Client: The site centres on a helical leucine with several acidic residues nearby. The target is the cobalamin biosynthesis protein CbiX from Eubacteriales: MKAILIIAHGSKVKETDLIMESYMNALKQRHPEVKFEKCYLQLMAPLLLDAVEKLYNEGVREIKAFPFFLFNGNHIKEDIPAELDSLKERFTDLKIEFLENIGFDEKLVDVICERVGL

The starting minibinder is: NEEDRRLFSVVNPEAAEKLVEEVLKLAGKYQGEFRRTFREFAEHAGLEDFKAMKKEALNLALDAKRAGDPDLNAYAKLMHQAMGILRDAKRAQ

Backbone model:
Amino acid sequence: MKAILIIAHGSKVKETDLIMESYMNALKQRHPEVKFEKCYLQLMAPLLLDAVEKLYNEGVREIKAFPFFLFNGNHIKEDIPAELDSLKERFTDLKIEFLENIGFDEKLVDVICERVGL
Amino acid sequence: NEEDRRLFSVVNPEAAEKLVEEVLKLAGKYQGEFRRTFREFAEHAGLEDFKAMKKEALNLALDAKRAGDPDLNAYAKLMHQAMGILRDAKRAQ
């Protein structure tokens, strides 16, 4: 069984989770056959470790992990990879592919232009 | 107290301070010695120490879940988050 795991930073601001749920609902609506899960590095549930354990207990053995981050800072370069490695040590038959962060995308330029009235 | 105030000199964000306080409260549940050791660790620890403890807390959280110990699972997850926050604060120095 395969799943897509969306990883966000997490915050104390409740609106963060509302926005993430909007993205999750849109993804599920477009691809109802795909198992999507969200998680946070901190401050919001589920944590990354909780989400991976839940997916594993549901029978998932292949995860594509997408970091919902614009920039490739220390979380992208070091922290998430190290945590995914620790989880793979615990779930030895689990395959996790760590996907590229958002970075630059022409669709984001379109969003910016729309918001600033261009 | 004075000892707790020294710990907070390492961690700046309000969310980080509250999370560290929650970890200190739970530490008292398990061992008084642990509370003192955690404080000394956080005050003098380096970046690699926080990373290592974060991994240990992750393993403890998974072990506690398998053992059906929700209090220990919750404690481990708070520790896991606290170590990440301390790591990030250390990088900013």

Consultant: That leucine is the target's Leu49, which binder helices 4 and 5 both reach. All structures and binding effects here are predictions, so experiments could tell a different story. Swaps are always in the binder, and each is judged against the parent, the best design so far.

Client: The first trial is Lys54Arg. The lysine only grazes target Glu83.

Consultant: Computed binding goes down. Arginine forms a salt bridge with Glu83, but binder Lys77 loses its packing against target Leu49, which may outweigh the gain.

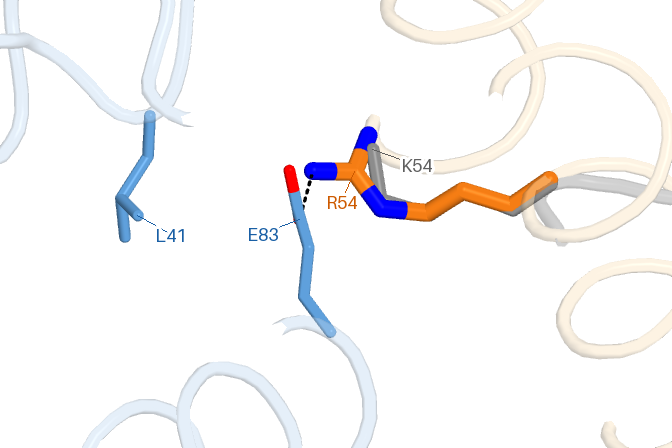
Lys54Arg near Leu41 and Glu83, with the old side chain gray, the new one orange and target residues blue. Each close-up shows one of several predicted models, with close polar atoms joined by dashes; some don't hold up in repeat predictions, and the text doesn't count them.

Client: What about Lys77Ser with His80Phe? Lys77 lies against target Leu47 and Leu49 and pairs with Asp50; His80 touches Leu49 and hydrogen-bonds to Glu83.

Consultant: Computed binding falls sharply. Serine just brushes Leu47, while phenylalanine meets Leu49 and Glu83 without a hydrogen bond. Lost packing and polar bonds probably matter, though neither swap is isolated.

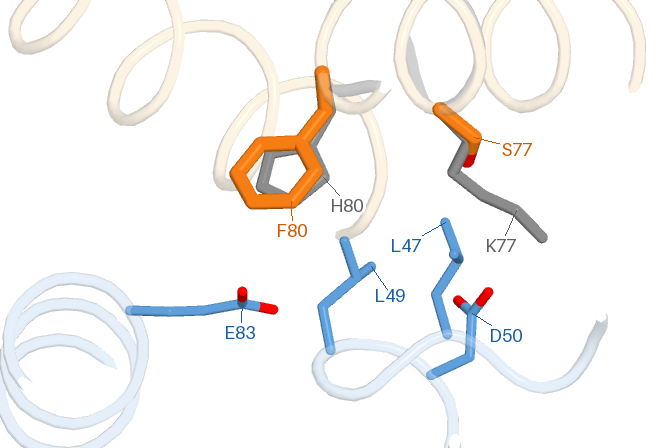
Lys77Ser and His80Phe beside target Leu47, Leu49, Asp50 and Glu83.

Client: And Arg87Tyr? The arginine makes a salt bridge with target Asp79.

Consultant: Down goes computed binding, by a wide margin. Tyrosine instead rests against target Glu78 and hydrogen-bonds to it. A stiff aromatic ring may suit this acidic patch poorly.

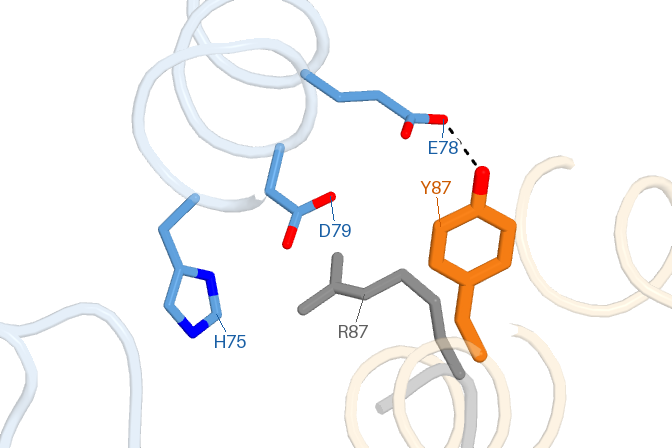
Arg87Tyr with target His75, Glu78 and Asp79.

Client: Ala27Pro changes a loop residue with no lasting target contact.

Consultant: Computed binding goes up greatly, and this becomes the parent. Proline also stays off the target, but binder Glu14 now meets target Ser11 and Leu43 and hydrogen-bonds to the Lys12 backbone. Proline restricts backbone motion, so a stiffer loop may help position helix 2.

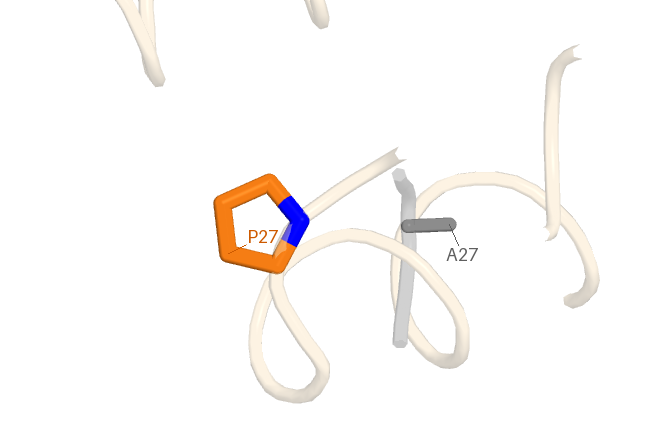
Ala27Pro, with the old binder overlaid on the new pose and no target residue close enough to draw.

Client: How does Leu58His fare? The leucine nestles among target Leu49, Glu83, Ser86 and Leu87.

Consultant: Computed binding drops steeply. No reliable bound arrangement emerges, so the new contacts are unknown. A polar ring plausibly fits badly between the target's leucines.

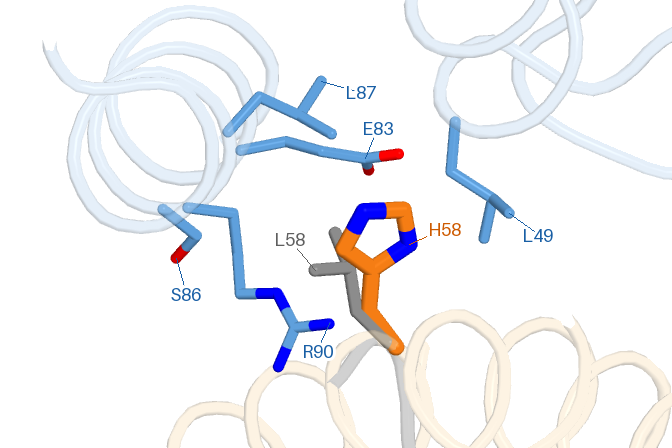
Leu58His overlaid on the parent's pose, among target Leu49, Glu83, Ser86 and Leu87.

Client: Next come Lys18Phe and Val20Ala. Lys18 touches target Lys12 and Leu43, hydrogen-bonding to the latter's backbone; Val20 has no regular target partner.

Consultant: Computed binding goes up, and both swaps join Pro27 in the parent. Phenylalanine packs against the same residues, and binder Asp88 gains a hydrogen bond to target Gln42. Covering Leu43 without a positive charge beside Lys12 may help, but Val20Ala could contribute too.

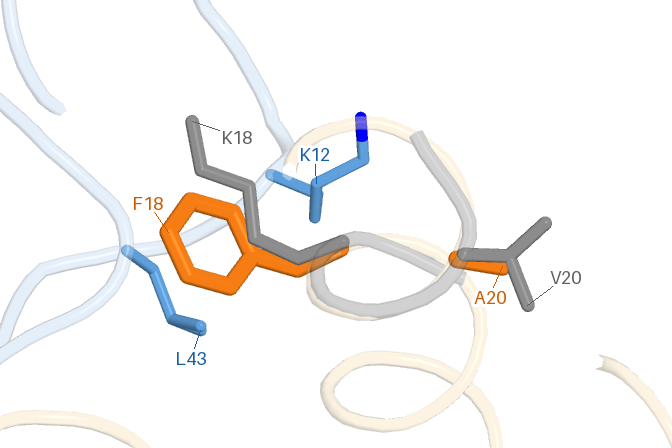
Lys18Phe and Val20Ala, shown with target Lys12 and Leu43.

Client: What does Leu62Asp do? The leucine rests on target Glu53, Arg90 and Phe91.

Consultant: It lowers computed binding. Aspartate pairs with Arg90 but leaves Phe91 and brings negative charge near Glu53. The salt bridge apparently cannot make up for that.

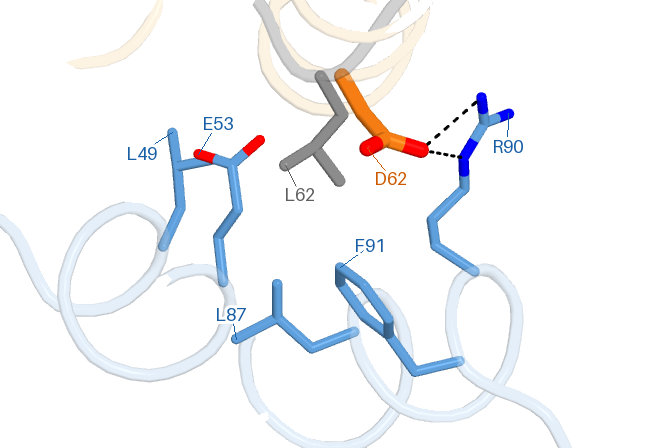
Leu62Asp among target Glu53, Arg90 and Phe91.

Client: His80Val replaces the histidine that touches target Leu49 and bonds to Glu83.

Consultant: Computed binding holds about level, so the parent stays. Valine keeps the Leu49 contact, suggesting that the hydrogen bond is dispensable.

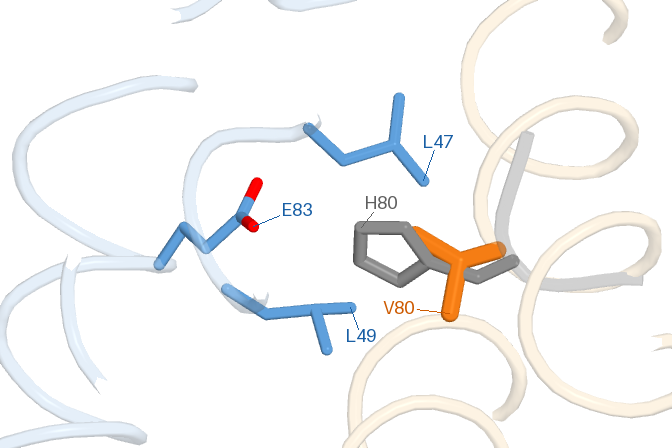
His80Val near target Leu47, Leu49 and Glu83.

Client: Suppose Glu14Trp comes with Arg87Tyr. Glu14 contacts target Ser11, Lys12 and Leu43, and Arg87 pairs with target Asp79.

Consultant: Computed binding goes down. Tryptophan lies against target Lys12 and Val13 without the backbone hydrogen bond, and tyrosine hardly reaches Glu78 or Asp79. Tyrosine hurts on its own in the earlier trial, so tryptophan's share is unclear.

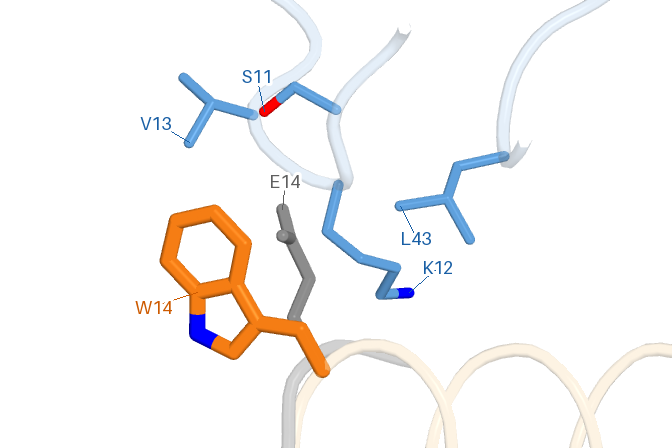
Glu14Trp beside target Ser11, Lys12, Val13 and Leu43.

Client: And Glu14Asp with Arg87Asn, starting from those same contacts?

Consultant: There is little change in computed binding, and neither is kept. Aspartate touches only Lys12, and asparagine skims Asp79. The Arg87 salt bridge thus looks expendable, which points to tyrosine itself as the earlier problem.

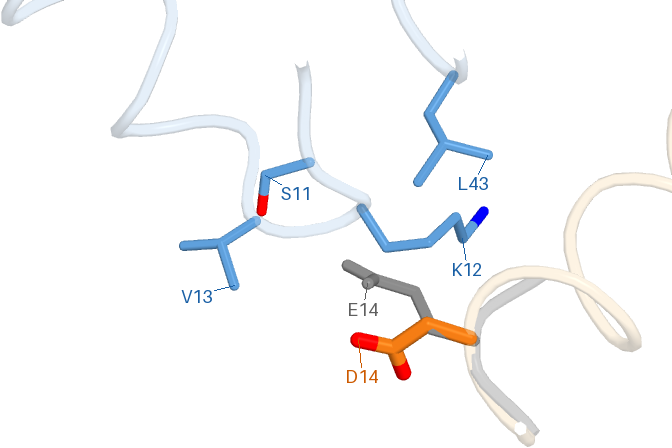
Glu14Asp with target Ser11, Lys12, Val13 and Leu43.

Client: Another trial joins Glu14Asp, at that target loop, with Phe41Tyr in helix 3, where the phenylalanine makes no stable target contact.

Consultant: Computed binding is essentially unchanged, and the parent stands. Aspartate again keeps only Lys12, and tyrosine stays off the target. Glutamate's extra reach seems to add little.

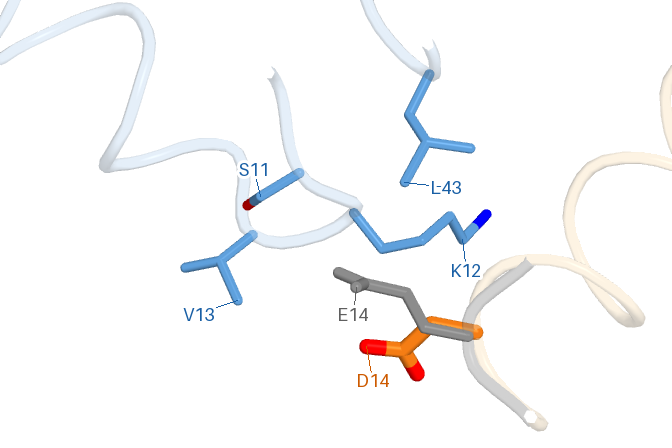
Glu14Asp facing target Ser11, Lys12, Val13 and Leu43.

Client: What of Leu62Trp, where leucine covers target Glu53, Arg90 and Phe91?

Consultant: Computed binding declines. Tryptophan keeps those partners, but binder Ala61, Lys77 and Gln81 lose packing against target Leu49, Asp50 and Gln42, respectively. Its bulk may nudge the helices out of place.

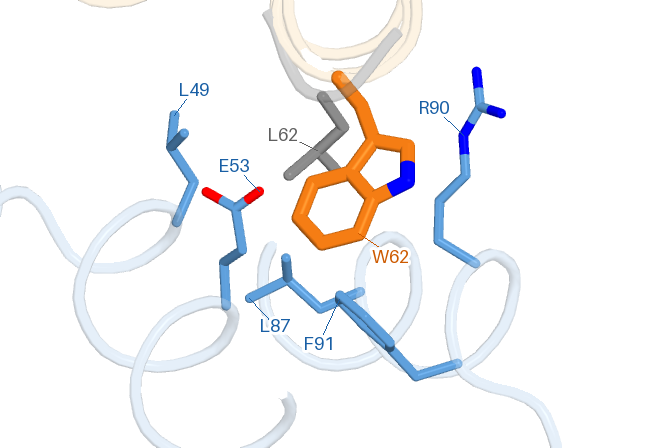
Leu62Trp among target Leu49, Glu53, Arg90 and Phe91.

Client: Lys65Arg alters a lysine that forms a salt bridge with target Glu53.

Consultant: Computed binding stays about the same, so lysine remains. Arginine bridges to both target Asp50 and Glu53, perhaps gaining little because surface charge pairs compete with water.

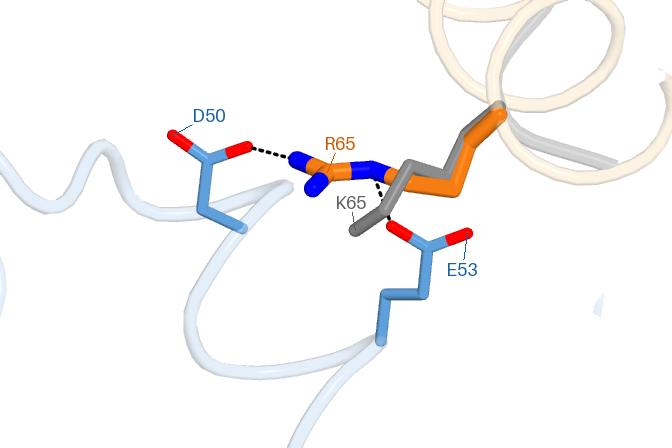
Lys65Arg beside target Asp50 and Glu53.

Client: How about Lys55Glu with Leu62Ala? Lys55 touches target Ser86 and pairs with Glu89; Leu62 sits on Glu53, Arg90 and Phe91.

Consultant: Together they send computed binding down. Glutamate hydrogen-bonds to Ser86 but faces the like charge of Glu89, and alanine reaches only Arg90. Repulsion, lost packing or both could be responsible.

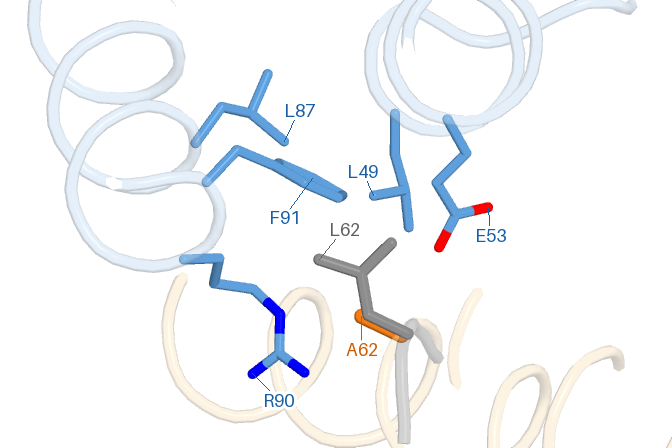
Leu62Ala near target Glu53, Arg90 and Phe91.

Client: Then Glu14Gln. The glutamate meets target Ser11, Lys12 and Leu43 and bonds to the Lys12 backbone.

Consultant: Computed binding hardly moves, and the swap is not carried forward. Glutamine preserves all those contacts, so the charge appears unnecessary.

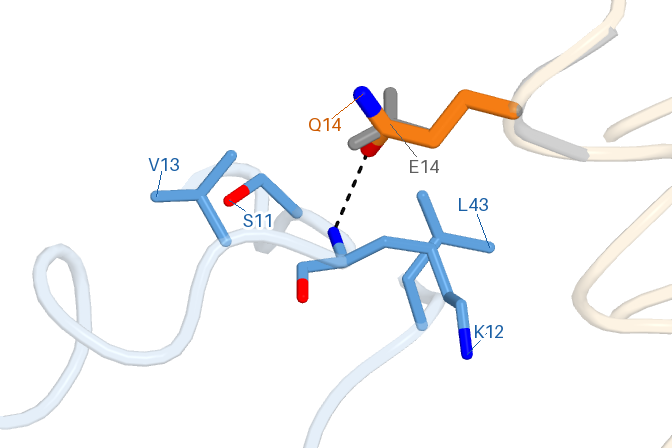
Glu14Gln with target Ser11, Lys12 and Leu43.

Client: Consider Ala15Ile with Leu58Asp. Ala15 grazes target Leu43, while Leu58 fits against Leu49, Glu83, Ser86 and Leu87.

Consultant: Computed binding goes far down. Isoleucine packs against Leu43, but aspartate gives up the leucine's contacts and sits near negatively charged Glu83. Given Leu58His, position 58 is the likelier cause, although this pair cannot establish that.

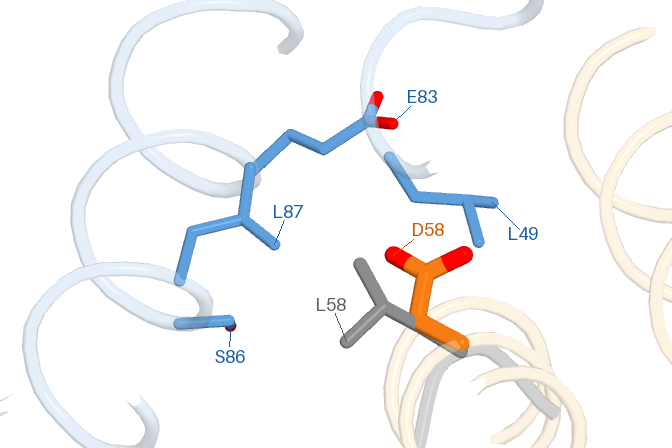
Leu58Asp among target Leu49, Glu83, Ser86 and Leu87.

Client: What happens with Asn59Asp plus Lys65Arg? Asn59 brushes target Arg90, and Lys65 pairs with Glu53.

Consultant: Computed binding is roughly steady, leaving the parent in place. Aspartate bridges to Arg90, and arginine to Asp50 and Glu53. Again, extra salt bridges seem to buy little.

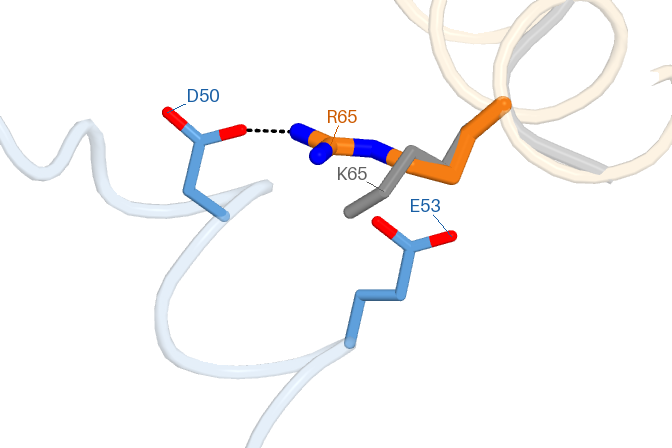
Lys65Arg facing target Asp50 and Glu53.

Client: And His80Leu with Gln81Phe? His80 contacts target Leu49 and Glu83; Gln81 lies against Gln42 and Leu47 and hydrogen-bonds to the Leu43 backbone.

Consultant: The pair cuts computed binding heavily. Leucine only skims the histidine's partners. Phenylalanine touches Gln42 and Leu43 but loses Leu47 and the hydrogen bond, and binder Glu14 loses its backbone bond too. The fit along the target's loops may be disturbed.

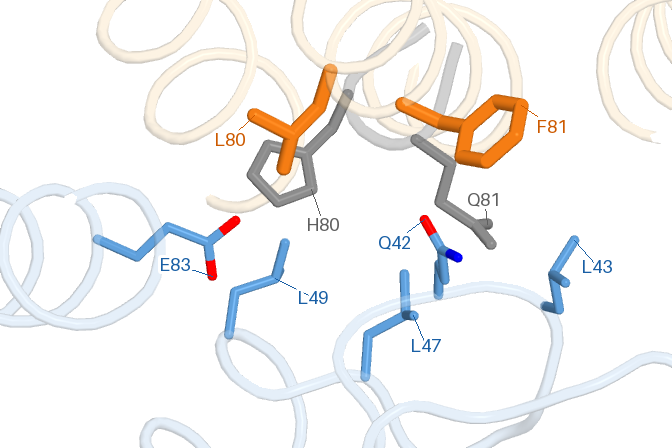
His80Leu and Gln81Phe with target Gln42, Leu43, Leu47, Leu49 and Glu83.

Client: What about Gln81Tyr alone, replacing that same backbone-bonding glutamine?

Consultant: Computed binding goes down sharply. Tyrosine touches Gln42 and Leu43, and the same backbone bonds disappear. An aromatic ring here thus seems sufficient for a large loss, probably because it cannot mimic glutamine's slim, hydrogen-bonding amide.

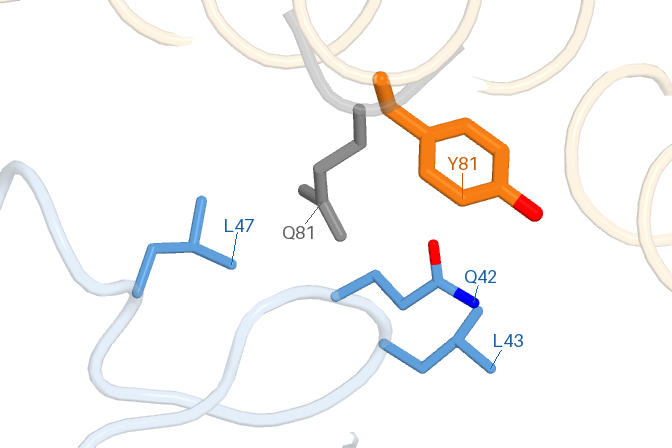
Gln81Tyr beside target Gln42, Leu43 and Leu47.

Client: Which design comes out best overall?

Consultant: The one carrying Lys18Phe, Val20Ala and Ala27Pro. Its computed binding is far above the start's, and its interface is confidently predicted: NEEDRRLFSVVNPEAAEFLAEEVLKLPGKYQGEFRRTFREFAEHAGLEDFKAMKKEALNLALDAKRAGDPDLNAYAKLMHQAMGILRDAKRAQ

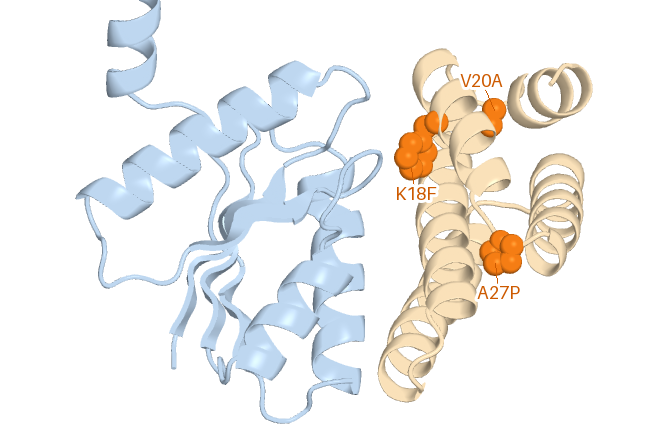
The final complex, with the target pale blue, the binder pale orange and the side chains changed by Lys18Phe, Val20Ala and Ala27Pro as orange spheres.

Client: So what does this target want from a binder?

Consultant: The predictions favor medium-sized nonpolar side chains on binder helix 4: Leu58 against target Leu49 and Leu87, and Leu62 against target Arg90 and Phe91. On helix 5 they favor Gln81 bonding to the target's Leu43 backbone and, less certainly, Lys77 reaching target Asp50. They also favor proline at binder position 27, away from the interface, and Phe18 together with Ala20.

Binder position 80 accepts histidine or valine, 14 takes glutamate, glutamine or aspartate, and 87 appears to tolerate asparagine. The things to avoid are polar residues at 58, aspartate or tryptophan at 62, aromatic rings at 81, tyrosine at 87 and arginine at 54. Added salt bridges bring no predicted gain in these trials, so they are a poor trade for snug packing.